The target was an ErfK/YbiS/YcfS/YnhG family protein from Catenulispora, possibly a single domain of it. The site lay mostly along its β-strands, taking in nearby loops and a little helix.

Target sequence: MTGRVICIDMETRTLLWVVDGKPQYGMDVRFGDENNPTRKGKFDITLKMEHCISTIYHTSMPDAMFFSGGEAVHFSIDFATYGYAHHSHGCVNVRDRAAVAKLFADTKLGDGVVVY

The starting binder was a 123-residue nanobody: QVQLQESGGGLVQAGSSLRLACAATGSISSFVLLGWYRQAPGKQRGMVAIIMRRGITDYADSVKGRFTISRDNAKNTVYLQMNSLKPEDTATYYCHAANLPRGGGVYPVTDYWGQGTQVTVSS

Structure prediction before any mutation:
């Protein structure tokens, strides 16, 4: 990881923004369940949409950073409200609106995303 | 109040091996990331190797296949095994640890650095 990478740890349920091997900041995340698991692997940000609505689930996805098909890192009001009592449909949910906005501002298309 | 102390540097000939160690005054198991950086005179400090809490590692391209980072949580120590050393590996090597004190929003990262240990590789 010689550049810019979003590192997502599924065990600790944390996201780190890492630049040149140094973590810059982190935030809480949650994932999909066994029926809609969040994909592990190495990806890149392929699309960023500040105002996104899922056409499949009809849910708001503010500050969406897509990395794997329809999976994105985005703000979730459901996660902000219900915490870890609920799950995503595979996306990486952030529960703090300001945190995800900061990440959205700092990231670019092609930046790495590692889910592990 | 975490303090990091590097050791194992020195003057060696090209092709030699060295093992750097970085001892911490507290538990390293809680750090989100541990790493080694190096800085040669007139250059920017650059990443050499990192190891994340769950064992994921990454390396600078210039050291891949020659250097190995590892950790011993019981001894609160992170290591850098440096094989097939080259003169261009000459630098001050710094240990780095990052902590992520959790909150409700953006977690600020706290960085800790050692004072560095010199590695000099002669041809």
């Amino acid at each position: 990881m010689t550049g810019r990478v979003i590192c997502i740890d599924m065990e600790t349920r944390t996201l780190l923004w890492v630049v040149d091997g140094k973590p810059q900041y982190g935030m809480d995340v949650r994932f999909g369940d066994e029926n809609n698991p969040t994909r592990k692997g190495k990806f890149d940000i392929t699309l960023k949409m500040e105002h996104c609505i899922s056409t499949i689930y009809h849910t708001s996805m503010p500050d969406a950073m897509f990395f794997s098909g329809g999976e994105a890192v985005h703000f979730s009001i459901d996660f902000a409200t219900y915490g870890y009592a609920h799950h995503s449909h595979g996306c990486v949910n952030v529960r703090d609106r300001a945190a995800v906005a900061k990440l959205f501002a700092d990231t670019k298309l092609g930046d790495g995303v590692v889910v592990y | 109040q975490v303090q990091l102390q590097e050791s194992g540097g020195g003057l060696v000939q090209a092709g030699s091996s060295l093992r750097l160690a970085c001892a911490a005054t507290g538990s390293i198991s809680s750090f989100v990331l541990l790493g080694w950086y190096r800085q040669a005179p007139g250059k920017q400090r650059g990443m050499v190797a990192i190891i994340m809490r769950r064992g994921i590692t990454d390396y600078a391209d210039s050291v891949k296949g020659r250097f190995t980072i590892s950790r011993d949580n019981a001894k609160n120590t992170v290591y850098l095994q440096m094989n097939s050393l080259k003169p261009e590996d000459t630098a001050t090597y710094y240990c780095h640890a990052a902590n992520l004190p959790r909150g409700g929003g953006v977690y600020p990262v706290t960085d800790y650095w050692g004072q560095g240990t010199q590695v000099t590789v002669s041809s």

Residues are numbered sequentially along each chain, not by an antibody scheme. All structures and binding outcomes here were computed, not measured. Each round mutated the best binder so far, called the reference.

The first round's mutation, Tyr107Asp in CDR3, sharply reduced predicted binding. Tyr107 had lain across target Gly26, Met27 and Asp28, hydrogen-bonding to Gly26 and Asp28. The variant could not be placed reliably, plausibly because aspartate removed the ring and brought negative charge toward target Asp28.

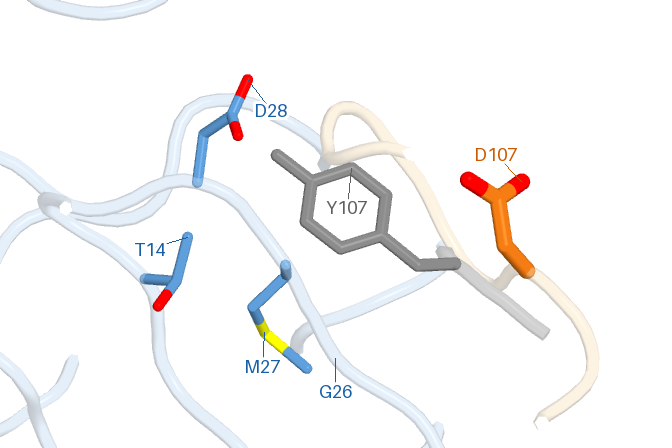
Tyr107Asp beside target Thr14 and Gly26 to Asp28, with the old side chain gray, the new one orange and target residues blue. Each close-up shows one of several predicted models, with close polar atoms joined by dashes; the discussion ignores those that don't recur across predictions.

Arg102Tyr, also in CDR3, was expected to impair binding. Arginine had hydrogen-bonded to the backbone of target Thr12, whereas tyrosine found no lasting partner. A rigid ring seemed a poor substitute for a flexible chain with a hydrogen-bonding tip.

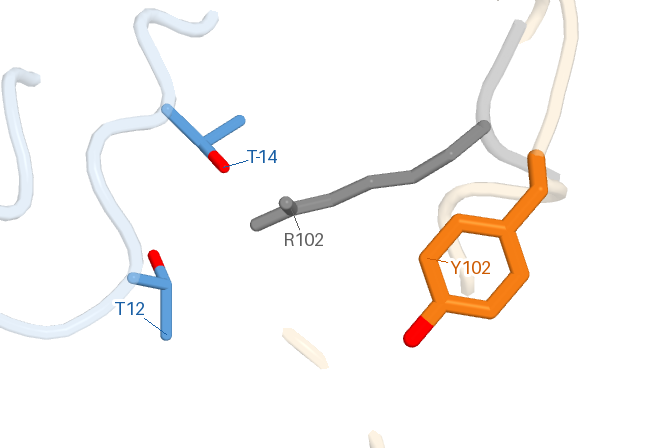
Arg102Tyr near target Thr12 and Thr14.

Next came Asp58Met in CDR2, which helped predicted binding and entered the reference. Aspartate had touched target Met1 and hydrogen-bonded to its backbone; methionine rested on target Val5 instead. A nonpolar contact with a strand may have been worth more than a bond to the chain's end.

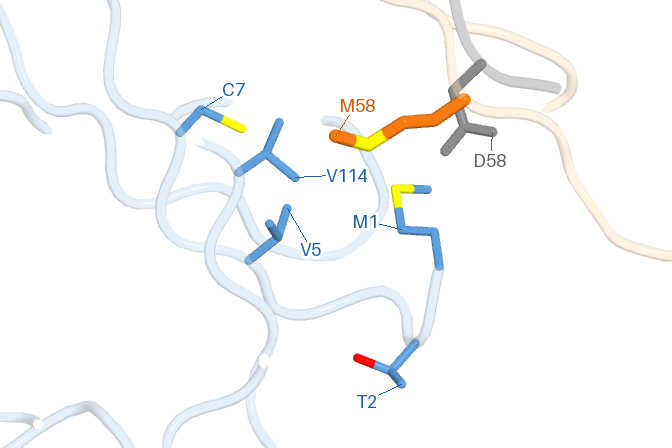
Asp58Met near target Met1, Val5, Cys7 and Val114.

Against that reference, Ala98Pro in CDR3 was predicted to give a better binder, and it was kept. Both residues touched target Pro23, but now binder His96 reached target Lys22, and binder Leu100 shifted from target Leu16 and Gly26 to Pro23 and Tyr25. Proline restricts the backbone and may have held the loop in a favorable shape.

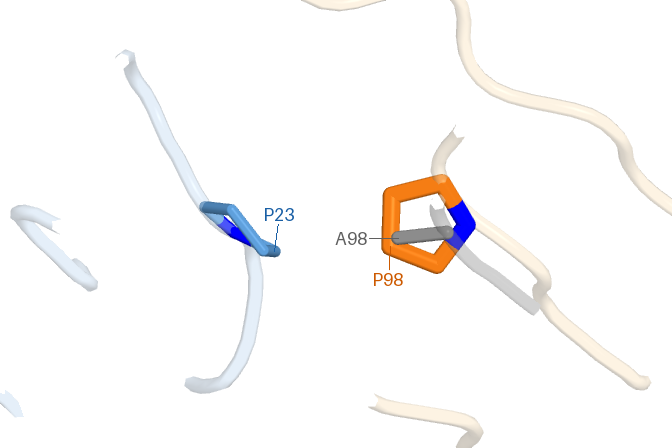
Ala98Pro beside target Pro23.

Tyr107Leu greatly weakened modelled binding. Tyrosine had covered target Thr14 and Gly26 to Asp28, with hydrogen bonds along the latter stretch, while the leucine variant had no dependable placement. Being hydrophobic was apparently not enough here.

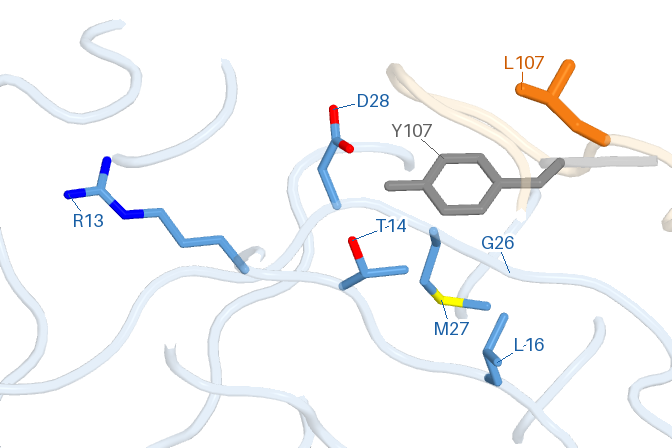
Tyr107Leu near target Thr14, Gly26, Met27 and Asp28.

Together, Arg54Asn in CDR2 and Leu100Ile in CDR3 impaired computed binding. Asparagine still touched target Tyr116 but lacked arginine's hydrogen bond to its backbone. Isoleucine kept target Pro23 and exchanged Tyr25 for Leu16. Either mutation could have been responsible.

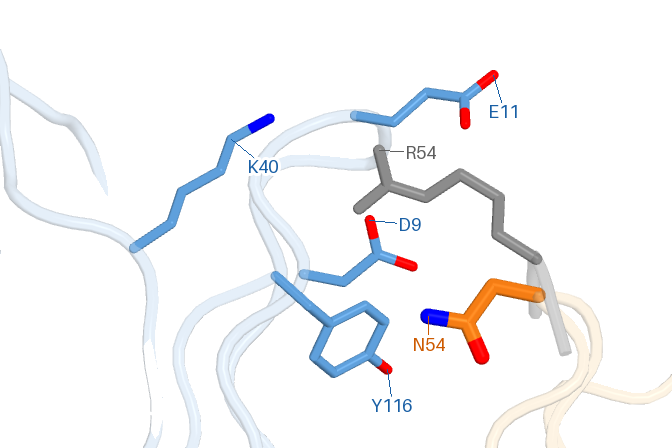
Arg54Asn near target Asp9, Glu11 and Tyr116.

The following round tried Pro98Thr, which hurt predicted binding badly. Threonine still met target Pro23, but binder His96 left target Lys22 and binder Leu100 slid back toward target Leu16 and Gly26. This reversal supported the idea that proline organized the loop.

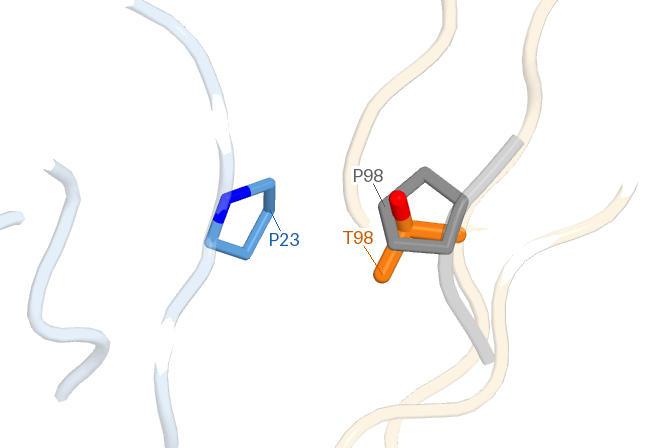
Pro98Thr beside target Pro23.

Arg54Lys was predicted to leave binding about the same, and was not kept. Arginine's packing and hydrogen bond at target Tyr116 gave way to a salt bridge with target Glu11, though close to the like charge of target Lys40. The gains and losses may have cancelled.

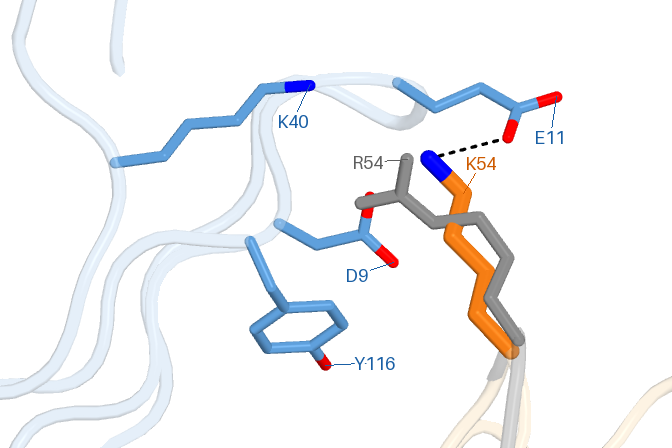
Arg54Lys near target Asp9, Glu11, Lys40 and Tyr116.

Pairing Arg53Gly in CDR2 with Asp111Leu in CDR3 cut predicted binding steeply. Arg53 had formed salt bridges with target Asp9 and Glu11 and touched Thr12, while Asp111 only grazed target Lys22. The variant had no reliable bound arrangement. Losing arginine beside an acidic patch was a plausible cause, but the pair could not be separated.

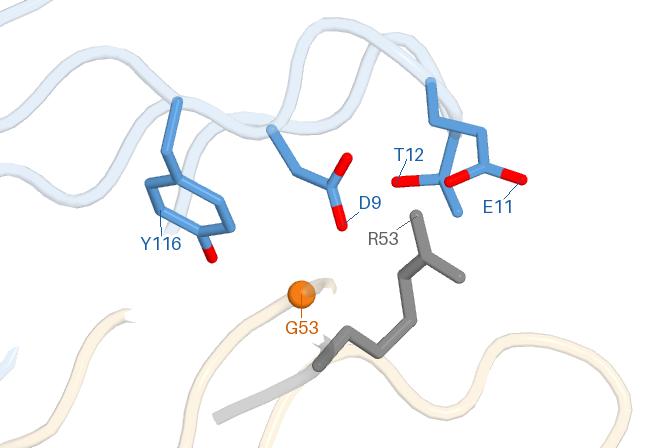
Arg53Gly near target Asp9, Glu11 and Thr12.

Ile56Val in CDR2 with Val106Ile in CDR3 was predicted to improve binding, and both joined the reference. Position 56 stayed on target Tyr116, and position 106 on target Tyr25 and Ala99. The unchanged partners did not explain the gain. A subtly better nonpolar fit was possible at either position.

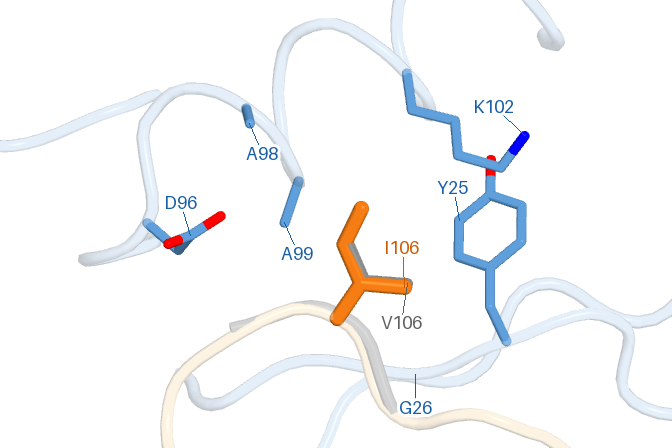
Val106Ile near target Tyr25, Ala99 and Lys102.

Arg54Lys was then combined with Tyr107Leu, which did serious harm to predicted binding. Lysine kept the salt bridge to target Glu11 but lost the one arginine now made to Asp9, along with the Tyr116 hydrogen bond. Leucine held target Gly26 and Met27 but lost Thr14 and Asp28. The earlier single mutations pointed to position 107 as the main cause.

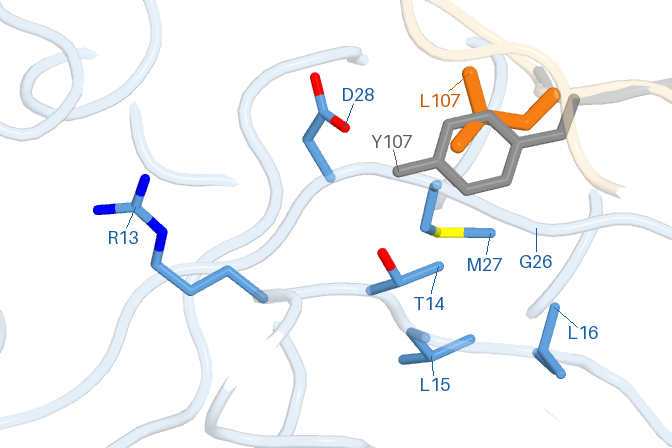
Tyr107Leu beside target Thr14, Leu16 and Gly26 to Asp28.

Against the reference, Met52Leu in CDR2 with Tyr107Leu was predicted to make a much poorer binder. Leu52 preserved methionine's contacts with target Cys7 and Tyr116. Leu107 again kept its backbone hydrogen bond to target Gly26 while losing Thr14 and Asp28, suggesting that this bond could not make up for the missing ring.

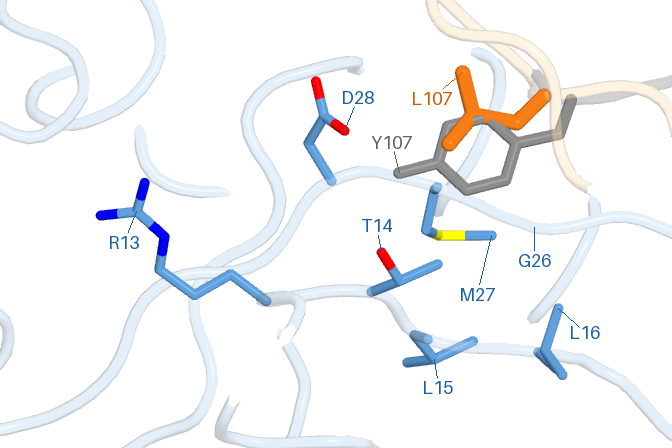
Tyr107Leu with target Thr14, Gly26, Met27 and Asp28.

Ile106His lowered modelled binding drastically. Isoleucine had nestled against target Tyr25 and Ala99, but with histidine the binder could not be positioned with confidence. A polar ring probably fitted badly in a spot that had accepted valine and isoleucine.

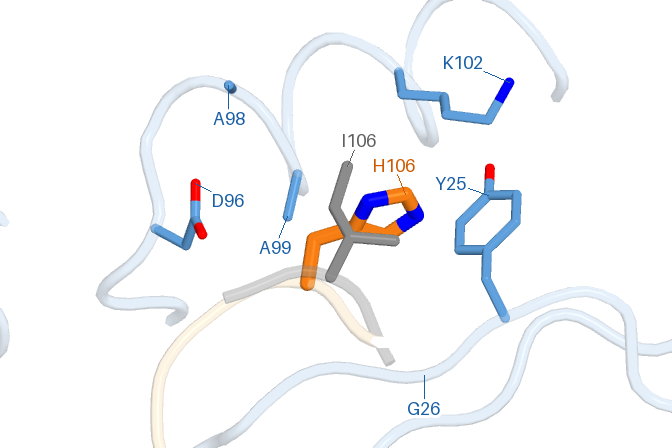
Ile106His near target Tyr25, Ala99 and Lys102.

Tyr107Leu, tried alone on the current reference, was expected to impair binding severely. Tyrosine's contacts with target Thr14 and Gly26 to Asp28 gave way to an uncertain placement. This mutation was therefore enough to account for the losses in the two pairs containing it.

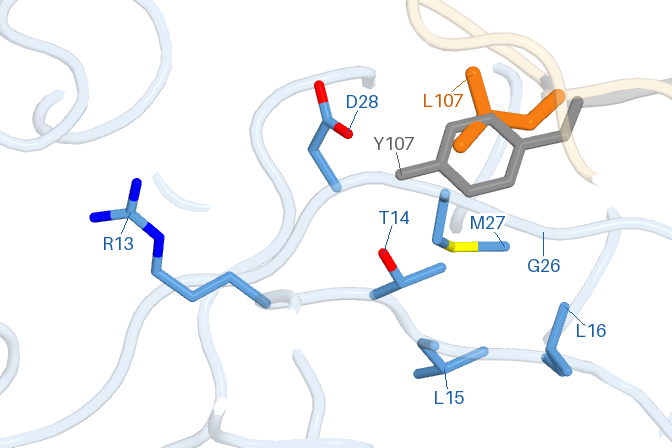
Tyr107Leu near target Thr14, Leu16 and Gly26 to Asp28.

Then came Arg102Leu, which hurt predicted binding greatly. In this reference, arginine hydrogen-bonded to the backbone of target Thr12, lay on Thr14 and formed a salt bridge with Asp28. Leucine kept only Thr14. Together with the tyrosine result, this suggested that arginine's charged tip mattered more than bulk.

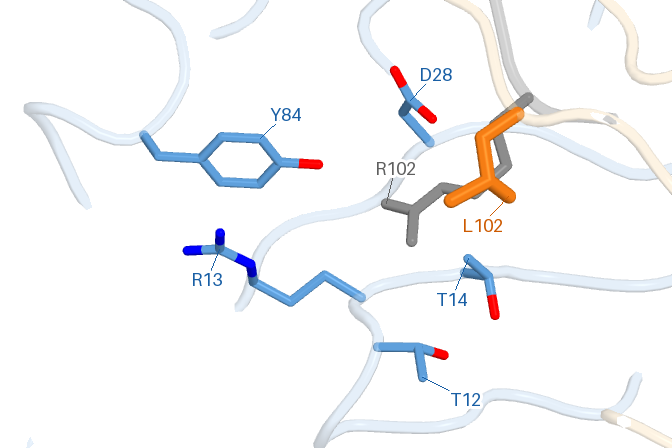
Arg102Leu near target Thr12, Thr14 and Asp28.

Met58Asp with Tyr107Leu was predicted to leave a far poorer binder. Aspartate gave up target Val5 for Met1 and Thr2, hydrogen-bonding to the latter, and Leu107 again lost target Thr14 and Asp28. Since Tyr107Leu was so damaging alone, the round said little about position 58.

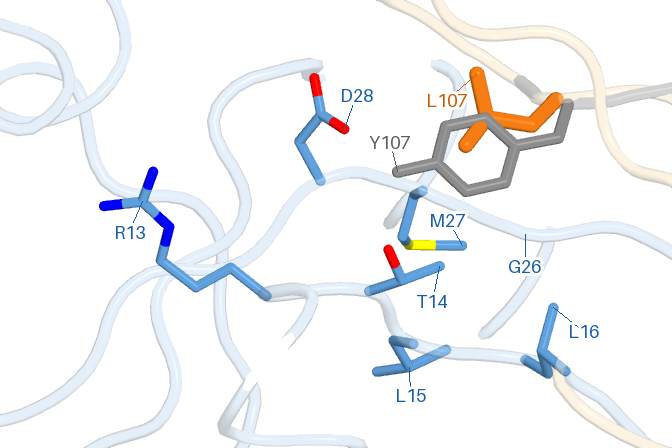
Tyr107Leu alongside target Thr14, Gly26, Met27 and Asp28.

Met52Leu by itself did essentially nothing to predicted binding, so the reference kept methionine. Leucine sat on the same target residues, Cys7 and Tyr116. This patch seemed content with either medium-sized nonpolar side chain.

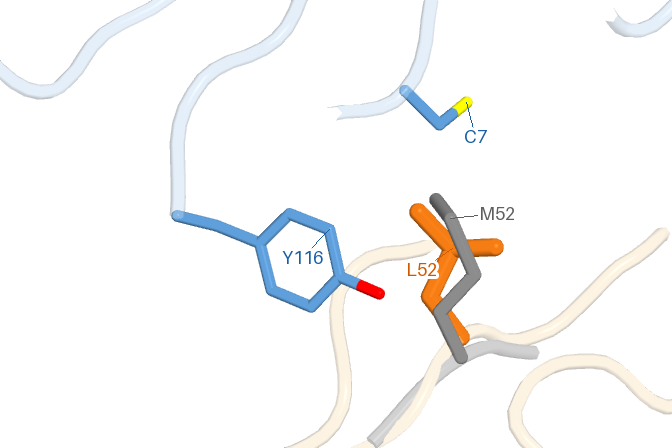
Met52Leu beside target Cys7 and Tyr116.

Arg53Phe impaired computed binding. Arginine had rested on target Thr12, and phenylalanine made no consistent contact. The polar, acidic surroundings likely suited a flexible positive side chain better than a nonpolar ring.

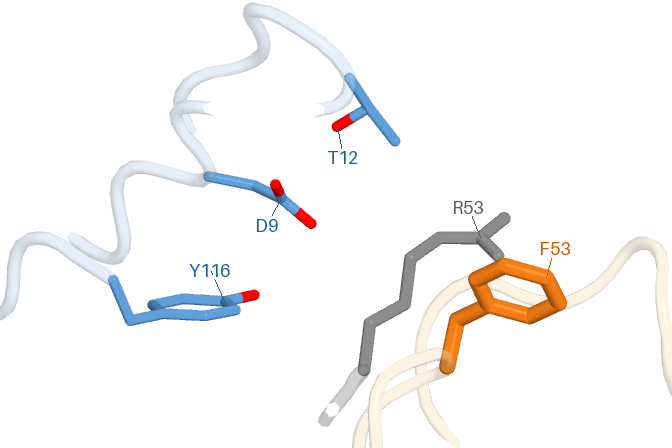
Arg53Phe near target Asp9, Thr12 and Tyr116.

Leu100Gly hurt predicted binding badly. Leucine had leaned on target Pro23 and Tyr25, whereas glycine held on to neither. Binder Arg102 also lost its salt bridge to target Asp28, and binder Tyr107 its hydrogen bond to target Met27. Glycine may have both left a gap and loosened CDR3.

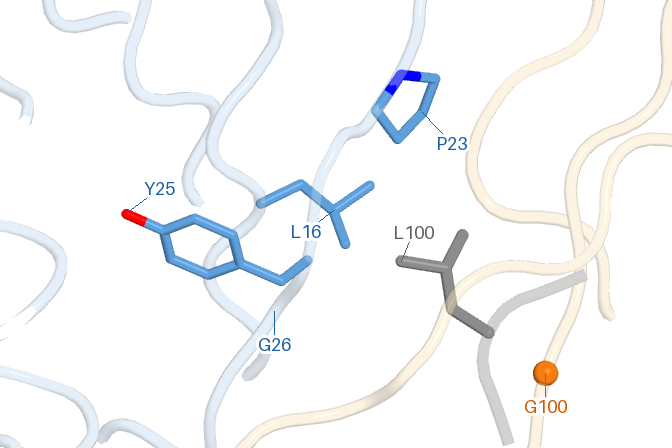
Leu100Gly near target Leu16, Pro23, Tyr25 and Gly26.

The best design overall carried Ile56Val, Asp58Met, Ala98Pro and Val106Ile. It was predicted to bind far better than the start, with a confidently modelled interface.

Its sequence was: QVQLQESGGGLVQAGSSLRLACAATGSISSFVLLGWYRQAPGKQRGMVAIIMRRGVTMYADSVKGRFTISRDNAKNTVYLQMNSLKPEDTATYYCHAPNLPRGGGIYPVTDYWGQGTQVTVSS

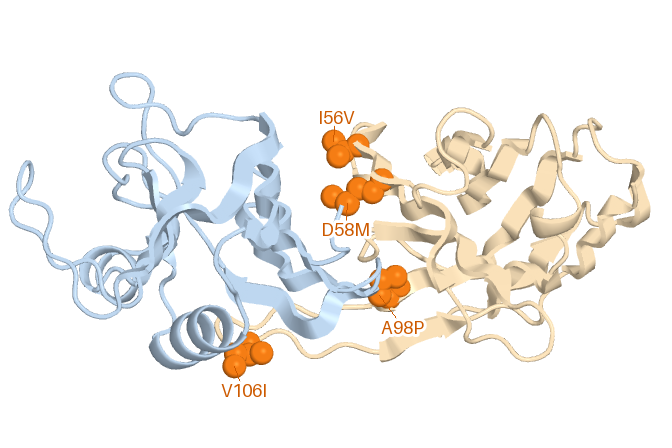
The final complex, with the target pale blue, the binder pale orange and side chains that differ from the start as orange spheres.

For this target, the predictions favored a CDR3 with tyrosine at 107, covering target Gly26 to Asp28, and arginine at 102, reaching target Thr12 and Asp28. They also favored proline at 98 and leucine at 100 against target Pro23, and a branched nonpolar residue at 106 against target Tyr25 and Ala99.

In CDR2, they favored positive side chains near target Asp9 and Glu11: arginine at 53, and arginine or lysine at 54. Nonpolar residues suited the rest, with methionine or leucine at 52 on target Cys7 and Tyr116, valine or isoleucine at 56 on Tyr116, and methionine at 58 on Val5. Binder framework residues Tyr37, Met47 and Trp113 contacted target Asp20 to Lys22, but their importance went untested.

The predictions argued most strongly against aspartate or leucine at 107, leucine at 102, histidine at 106, glycine at 100 and threonine at 98. They also disfavored an aromatic ring in place of arginine at 53 or 102, and aspartate at 58.